Designing a minibinder against a DUF1569 protein from Neolewinella

The target was a DUF1569 domain-containing protein from Neolewinella, or possibly one domain of it. Its sequence: MYPSIFDTATTEAMLTRLEGISADTTPQWGKMNAGQMLAHLNVAYDITNGKLPVSYNPFMRLMLKMFVKKIVVGSKPYAKNGQTAPVFIIEGDRDFATEKAKLIANMNAVEAEGAAAYEGRVSPSFGKMSSQEWSNQFWKHMDHHFTQFGV

The site centered on a greasy helical stretch containing Phe59, Leu62, Met63, Met66, Phe67 and Ile71, with loop residues such as Tyr78, Gln83 and Ala85 alongside. All structures and binding outcomes here came from computation, not measurement.

The starting binder had three helices and 66 residues: QDEEDEDEEIEELVKEFRKEAKALLKPYKENGDPMAEIVEKFLKALDENPKEFVKTMKRKTAHYIF

The predicted pose of the binder on its target:
């Protein structure tokens, strides 16, 4: 059972973890630096709020729903060094302070919007999702990469 | 026990995938969409070896995890 990203306590806990990361923090695995990792997390928000358009044909959406969704929104944590979808690959340097401010704004916005705004919202990859599934997706993704960076 | 649970999970996944893929196939065929041939190929592979199909699809779609 994962904490809900719609709860203030969860946002406060994640912000505290984020404060433990600096631009110079190195990962325990993988090749991203801290600025790239924060940019990578921000991609998930950009997709969800429509800033980064992503679409799949109906058969590809079926494949993602049937074979990928459970891994993303389910109860098991992500594997270390898993492969990354092309839209999430960050190339080049990213400004740490800019990406941190953006991630903070994203976490606060999701909490402020609340679970009702997410119940039944359509994921480009997985179709209609419950607020709990959205919460698991964002929480697990953030927890995975914060853990990757020692926090 | 764990092997039995995985086999049941695979059987449920196969059943649901076949149902959903057939539902997509119908309009693809009716509209002459080339995706019909692709979906038929996947359904054939599923029917030939369901367990291997599921394993292959999980491996091939792993690229769509964060």

Each mutant was built from and compared with the parent sequence, meaning the best design up to that point. All swaps were in the binder.

1. The first mutant combined E16R, F17M, I38Y and Y64H. On the target, Glu16 had touched Met66, Phe17 five residues from Phe59 to Phe67, and Tyr64 a patch of Tyr56, Met60, Leu64 and Ala85, while Ile38 had grazed Phe59. Predicted binding was far weaker. Met17 kept only Met66 and Phe67, and His64 only Ala85, so losing two broad aromatic contacts was the likely cost.

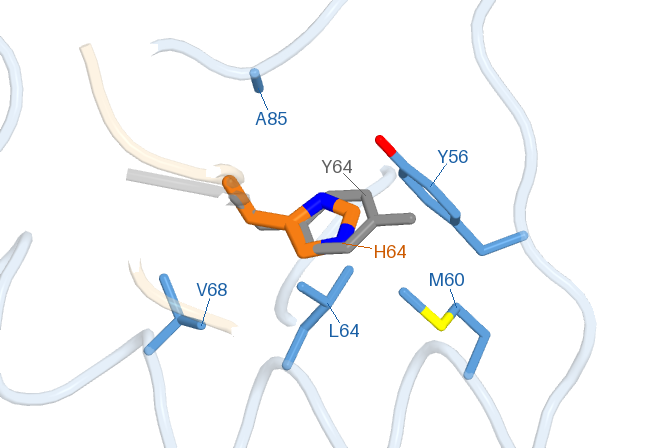
Y64H near target Tyr56, Met60, Leu64 and Ala85, with the old side chain gray, the new one orange and target residues blue. Only one of the repeated predictions is pictured each time, with dashes for its possible hydrogen bonds; the text counts only contacts that most of the models share.

2. T61M, H63G and F66P changed the binder's C-terminal end. Thr61 had touched target Met63, His63 had hydrogen-bonded to Gln83, and Phe66 had lain against Val72, Tyr78, Phe88, Gln137 and His141. The modelled interface improved, and this became the parent sequence. Met61 reached target Met60, Met63, Leu64, Phe67 and Val68, Gly63 retained a backbone hydrogen bond to Ala85, and Pro66 kept Val72, Phe88 and His141. Methionine filling a hydrophobic hollow was a plausible reason, though no swap was tested alone.

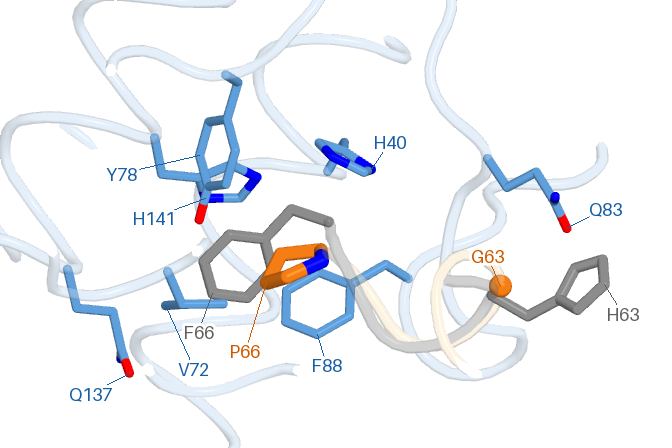
F66P and H63G with target Val72, Tyr78, Gln83, Phe88 and His141.

3. Next came E20T, M35D, M57A and Y64F. Binder Glu20 had rested on target Leu62, Met35 on Phe59, Met57 on Met63 and Phe67, and Tyr64 on Met60 and Leu64. The set was predicted to impair binding severely. Thr20 and Phe64 kept those partners, but Asp35 lost Phe59 and Ala57 lost Met63. Replacing methionines with a charge and a methyl group probably left greasy surface uncovered.

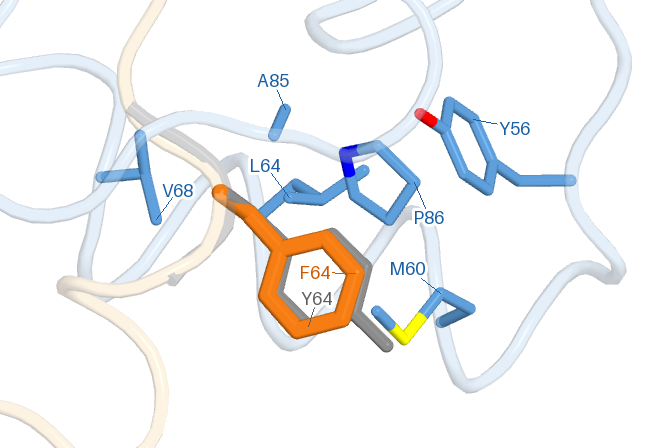
Y64F beside target Met60, Leu64 and Ala85.

4. L24Y, V39T and I65D replaced three aliphatic residues. Leu24 had covered target Pro58, Phe59 and Leu62, Val39 had touched Phe59, and Ile65 had met Ile71 and Tyr78. The modelled interface deteriorated drastically. The binder could not be placed reliably, leaving no contacts to interpret, but adding polar groups at three hydrophobic spots may have been responsible.

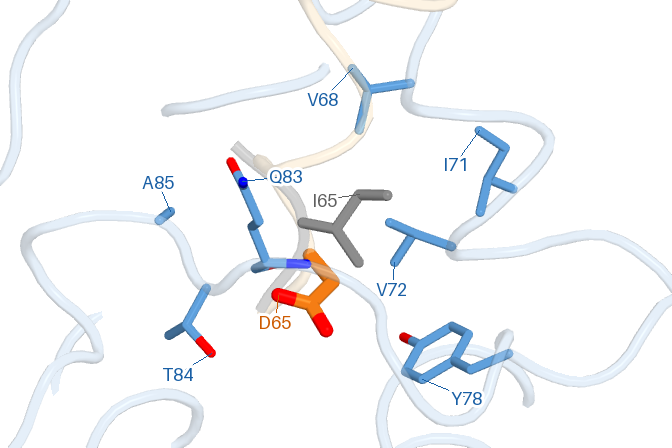
I65D near target Ile71, Tyr78 and Ala85.

5. F42H altered a helix 2 residue lying on target Phe59 and Met63, and I65L the tail residue next to Ile71 and Tyr78. Predicted binding was stronger, and both swaps entered the parent sequence. His42 kept both partners. Leu65 held Ile71 and a backbone bond to Ala85, while binder Pro66 took over Tyr78. The tail may have settled better, although such similar contacts explained little.

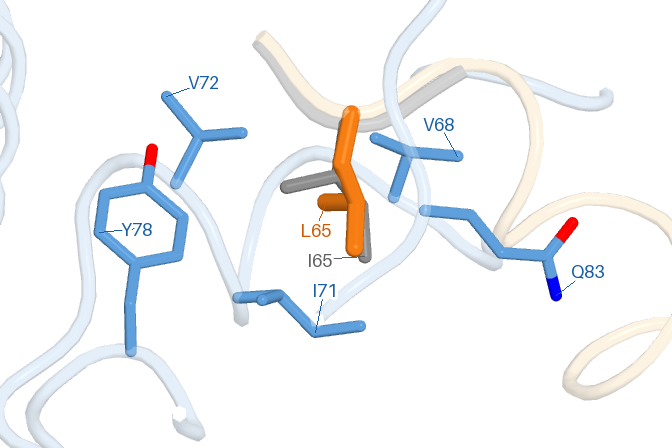
I65L among target Val68, Ile71, Val72 and Tyr78.

6. This mutant carried F17Y, L24F, M57H and M61Y. Phe17 and Leu24 had shared target Phe59 and Leu62, while Met57 and Met61 had shared Met63 and Phe67. The modelled interface deteriorated sharply. Tyr17 and Phe24 both lost Phe59, His57 lost Met63, and Tyr61 gave up Leu64 and Val68 while gaining Met60. The new rings probably fitted the close-packed center poorly.

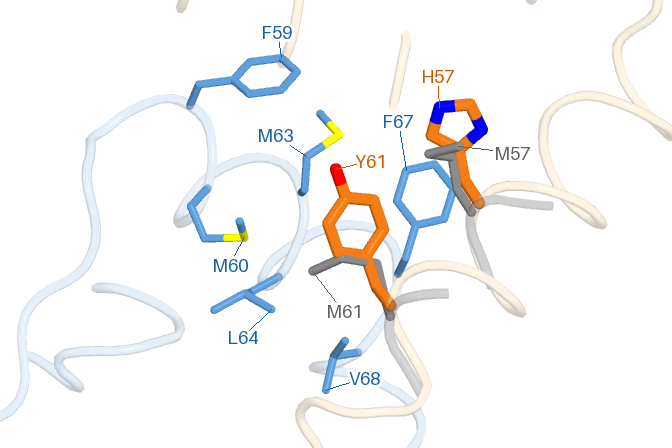
M61Y and M57H facing target Met63, Leu64, Phe67 and Val68.

7. Before E16L, L24M and V54Y, binder Glu16 had touched target Met66, Leu24 had covered Pro58, Phe59 and Leu62, and Val54 had brushed Phe67. The swaps were predicted to impair binding. Leu16 and Met24 kept the same partners and Tyr54 packed against Phe67, so the contacts did not account for the decline.

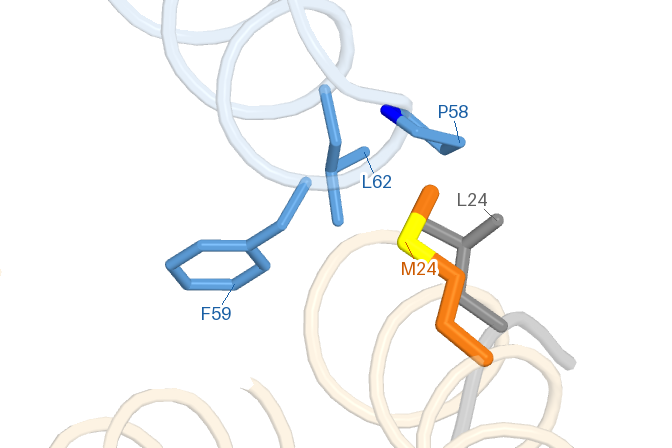
L24M against target Pro58, Phe59 and Leu62.

8. E20V, I38W, M57Y and L65Q came together. Glu20 had touched target Leu62 and formed a salt bridge with Lys65, Ile38 had met Phe59, Met57 had spanned Met63 and Phe67, and binder Leu65 had rested on Ile71. Predicted binding was much weaker. Trp38 and Tyr57 reached no new partners, Val20 could not form the salt bridge, and Gln65 lost Ile71. Either loss could have contributed.

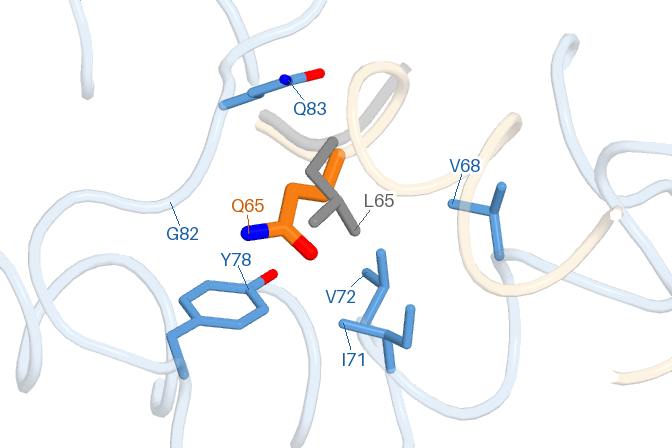
L65Q near target Val68, Ile71 and Tyr78.

9. The swaps here were L13I, H42F, M57Q and K58Y. On the target, Leu13 had touched Met66 and Phe67, His42 Phe59 and Met63, and Met57 Met63 and Phe67, while Lys58 had skimmed Phe67. Predicted binding was essentially unchanged, and the parent sequence stayed. The first three positions kept their partners, and Tyr58 packed on Phe67 and Ile71. The swaps were either tolerated or offset one another.

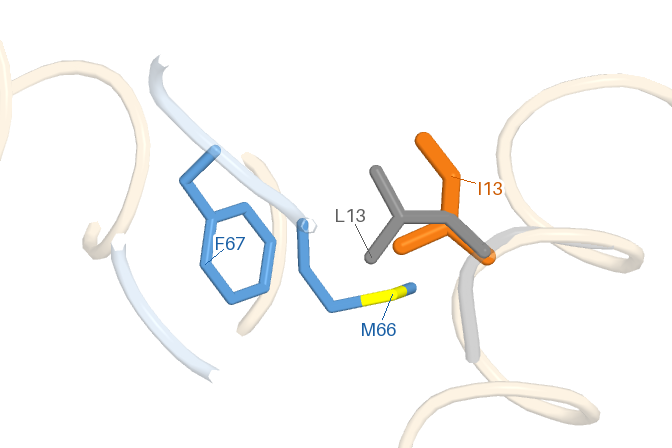
L13I beside target Met66 and Phe67.

10. F17Y was combined with K58M and R59Y. Phe17 had sat among target Phe59, Leu62, Met63, Met66 and Phe67, whereas Lys58 had only grazed Phe67, and Arg59 Gln83. The modelled interface deteriorated. Met58 picked up Phe67 and Ile71, and Tyr59 made no lasting contact. Tyr17 again lost target Phe59, suggesting that its hydroxyl suited this nonpolar pocket badly.

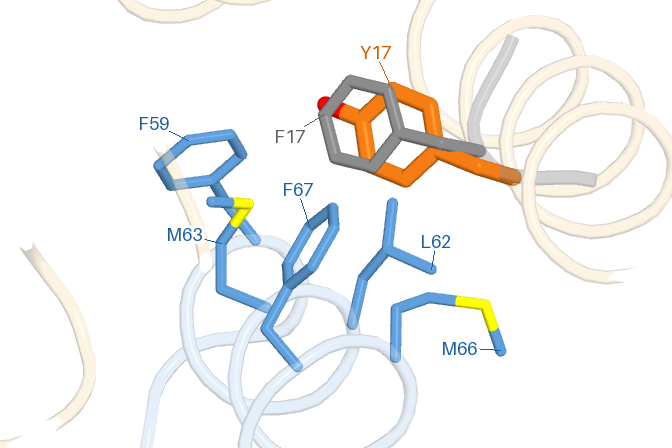
F17Y surrounded by target Phe59, Leu62, Met63, Met66 and Phe67.

11. I38W, M57V and M61Y followed. Ile38 had touched target Phe59, both methionines had covered Met63 and Phe67, and Met61 had also reached Leu64 and Val68. Predicted binding was weaker. Trp38 added Met63 and Val57 kept its partners, but Tyr61 traded Phe67 and Val68 for Met60. A rigid ring perhaps could not follow the hollow as methionine did.

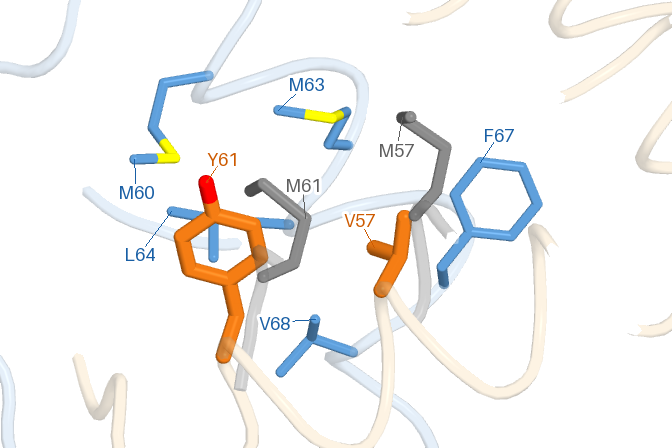
M61Y and M57V with target Met60, Met63, Leu64, Phe67 and Val68.

12. V39I enlarged a residue touching target Phe59, and M61R replaced the methionine among Met63, Leu64, Phe67 and Val68. The pair was predicted to impair binding greatly. Ile39 still touched Phe59. Arg61 left the hollow to lie on Ile71 and hydrogen-bond to the Phe67 backbone, probably because its charge was unwelcome there.

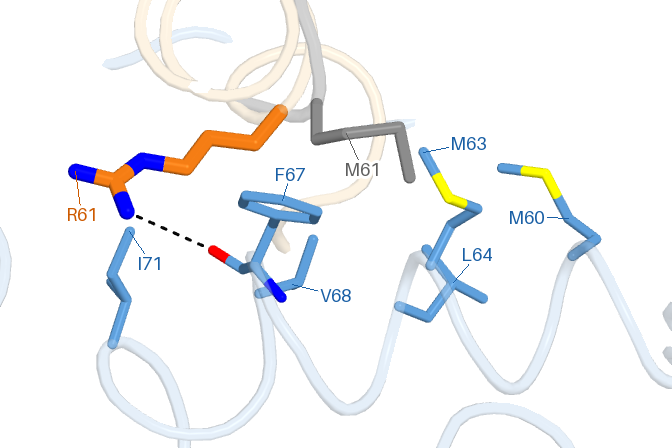
M61R near target Met63, Leu64, Phe67, Val68 and Ile71.

13. This mutant had E9D, L24I, M61F and L65N. Glu9 had formed a salt bridge with target Lys70, Leu24 had covered Pro58, Phe59 and Leu62, Met61 had filled its hollow, and Leu65 had touched Ile71. Predicted binding was weaker. Ile24 kept its partners, but Asp9 lost the bridge and Phe61 lost Leu64. Asn65 exchanged Ile71 for Tyr78 and new hydrogen bonds to the Ala79 and Gln83 backbone, which apparently did not compensate.

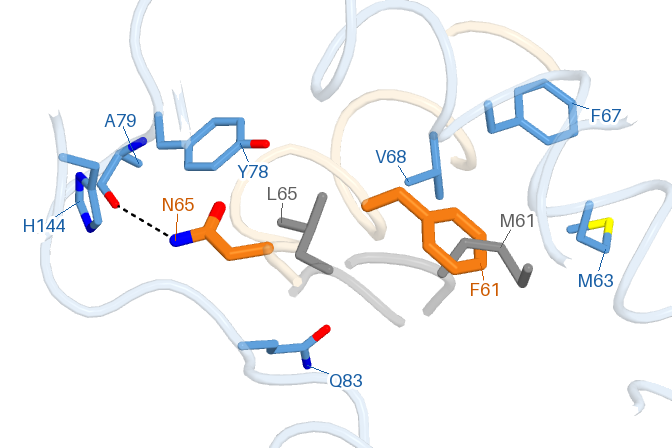
L65N and M61F with target Met63, Phe67, Val68, Tyr78, Ala79 and Gln83.

14. E9W, E16L and H42I replaced residues that had met target Lys70, Met66, and the Phe59 and Met63 pair, respectively. The modelled interface deteriorated. Leu16 stayed on Met66, but Trp9 made only glancing contact, Ile42 lost Met63, and binder Ile38 slipped off Phe59. The extra hydrophobicity seemed to cost a salt bridge without adding useful packing.

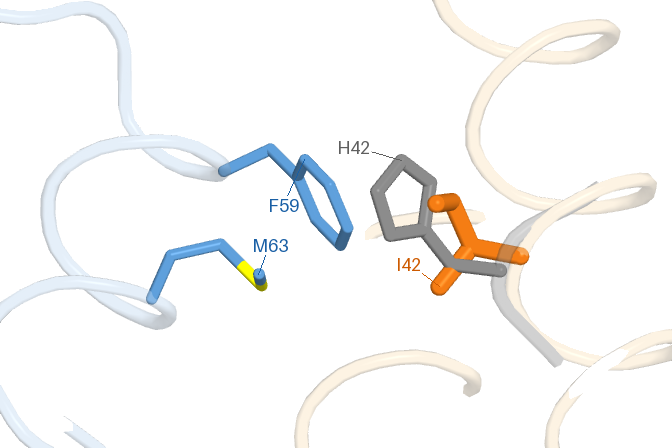
H42I next to target Phe59 and Met63.

15. L13F, A62V and G63A each added bulk. Leu13 had touched target Met66 and Phe67, Ala62 had brushed Gln83, and Gly63 had bonded to Ala85 through its backbone. The modelled interface was about as good as before, so the parent sequence was retained. Phe13 and Ala63 preserved those contacts and Val62 merely grazed Ile71 and Gln83, suggesting spare room at these positions.

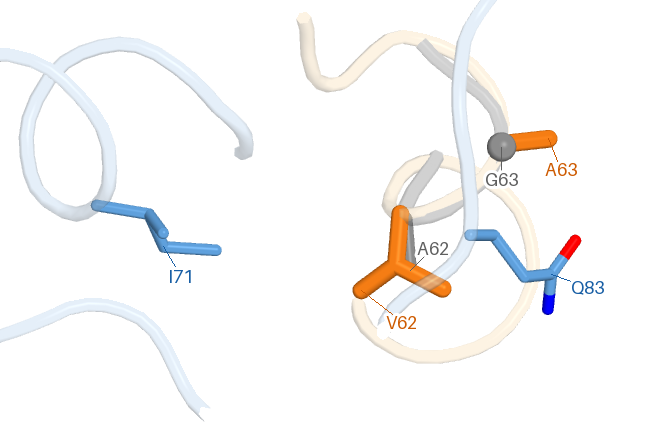
G63A and A62V near target Ile71 and Gln83.

16. E3V, D5L and A45G changed residues with no lasting target contact, and were joined by K58Y, where lysine had skimmed target Phe67. The combination was predicted to improve binding and was kept. Tyr58 packed on Phe67 and Ile71 and hydrogen-bonded to the Met66 backbone. Binder Val3 and Gln1 also reached Ile71, while Leu5 brushed Lys70 and Gly45 stayed clear. Covering Ile71 probably helped, but K58Y had also appeared in neutral mutant 9 and could not take sole credit.

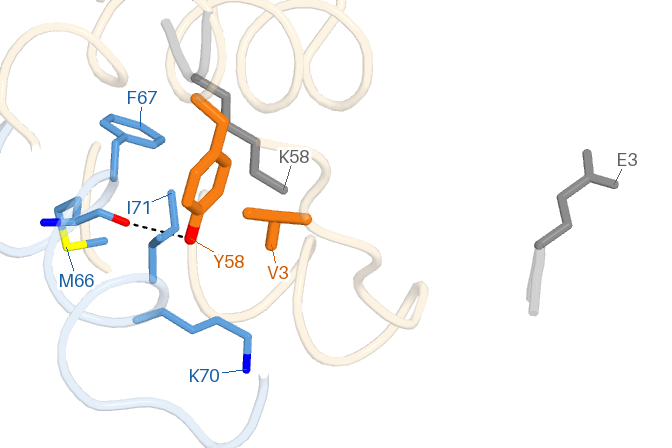
K58Y and E3V around target Met66, Phe67, Lys70 and Ile71.

Mutant 16 was the best overall, carrying the swaps from mutants 2, 5 and 16. Its interface was modelled with confidence, and its predicted binding was far stronger than at the start. Its sequence: QDVELEDEEIEELVKEFRKEAKALLKPYKENGDPMAEIVEKHLKGLDENPKEFVKTMYRKMAGYLP

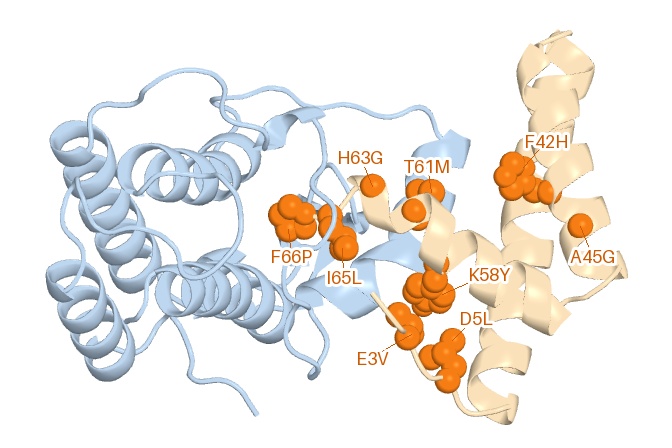
The final complex, with the target pale blue, the binder pale orange and side chains differing from the start as orange spheres.

Since swaps always came in groups, preferences at single positions remained inferences. The predictions favored close nonpolar coverage of the target's helical stretch: binder Phe17 in the middle, flexible Met61 between target Met63, Leu64, Phe67 and Val68, and Leu24, Met35, Ile38 and Val39 around Phe59. Binder Met57 and Tyr64 extended that surface, with Tyr58, Leu65 and Val3 covering target Ile71. At the edges, the best design had Glu20 paired with target Lys65, backbone bonds from positions 63 and 65 to Ala85, and Pro66 against Tyr78, Phe88 and His141.

There appeared to be room for different hydrophobic residues at binder position 13, histidine or phenylalanine at 42, and glycine or alanine at 63. The predictions argued against rings or a charge at 61, tyrosine or methionine at 17, polar residues at 35 and 65, and adding bulk that merely touched the same target residues.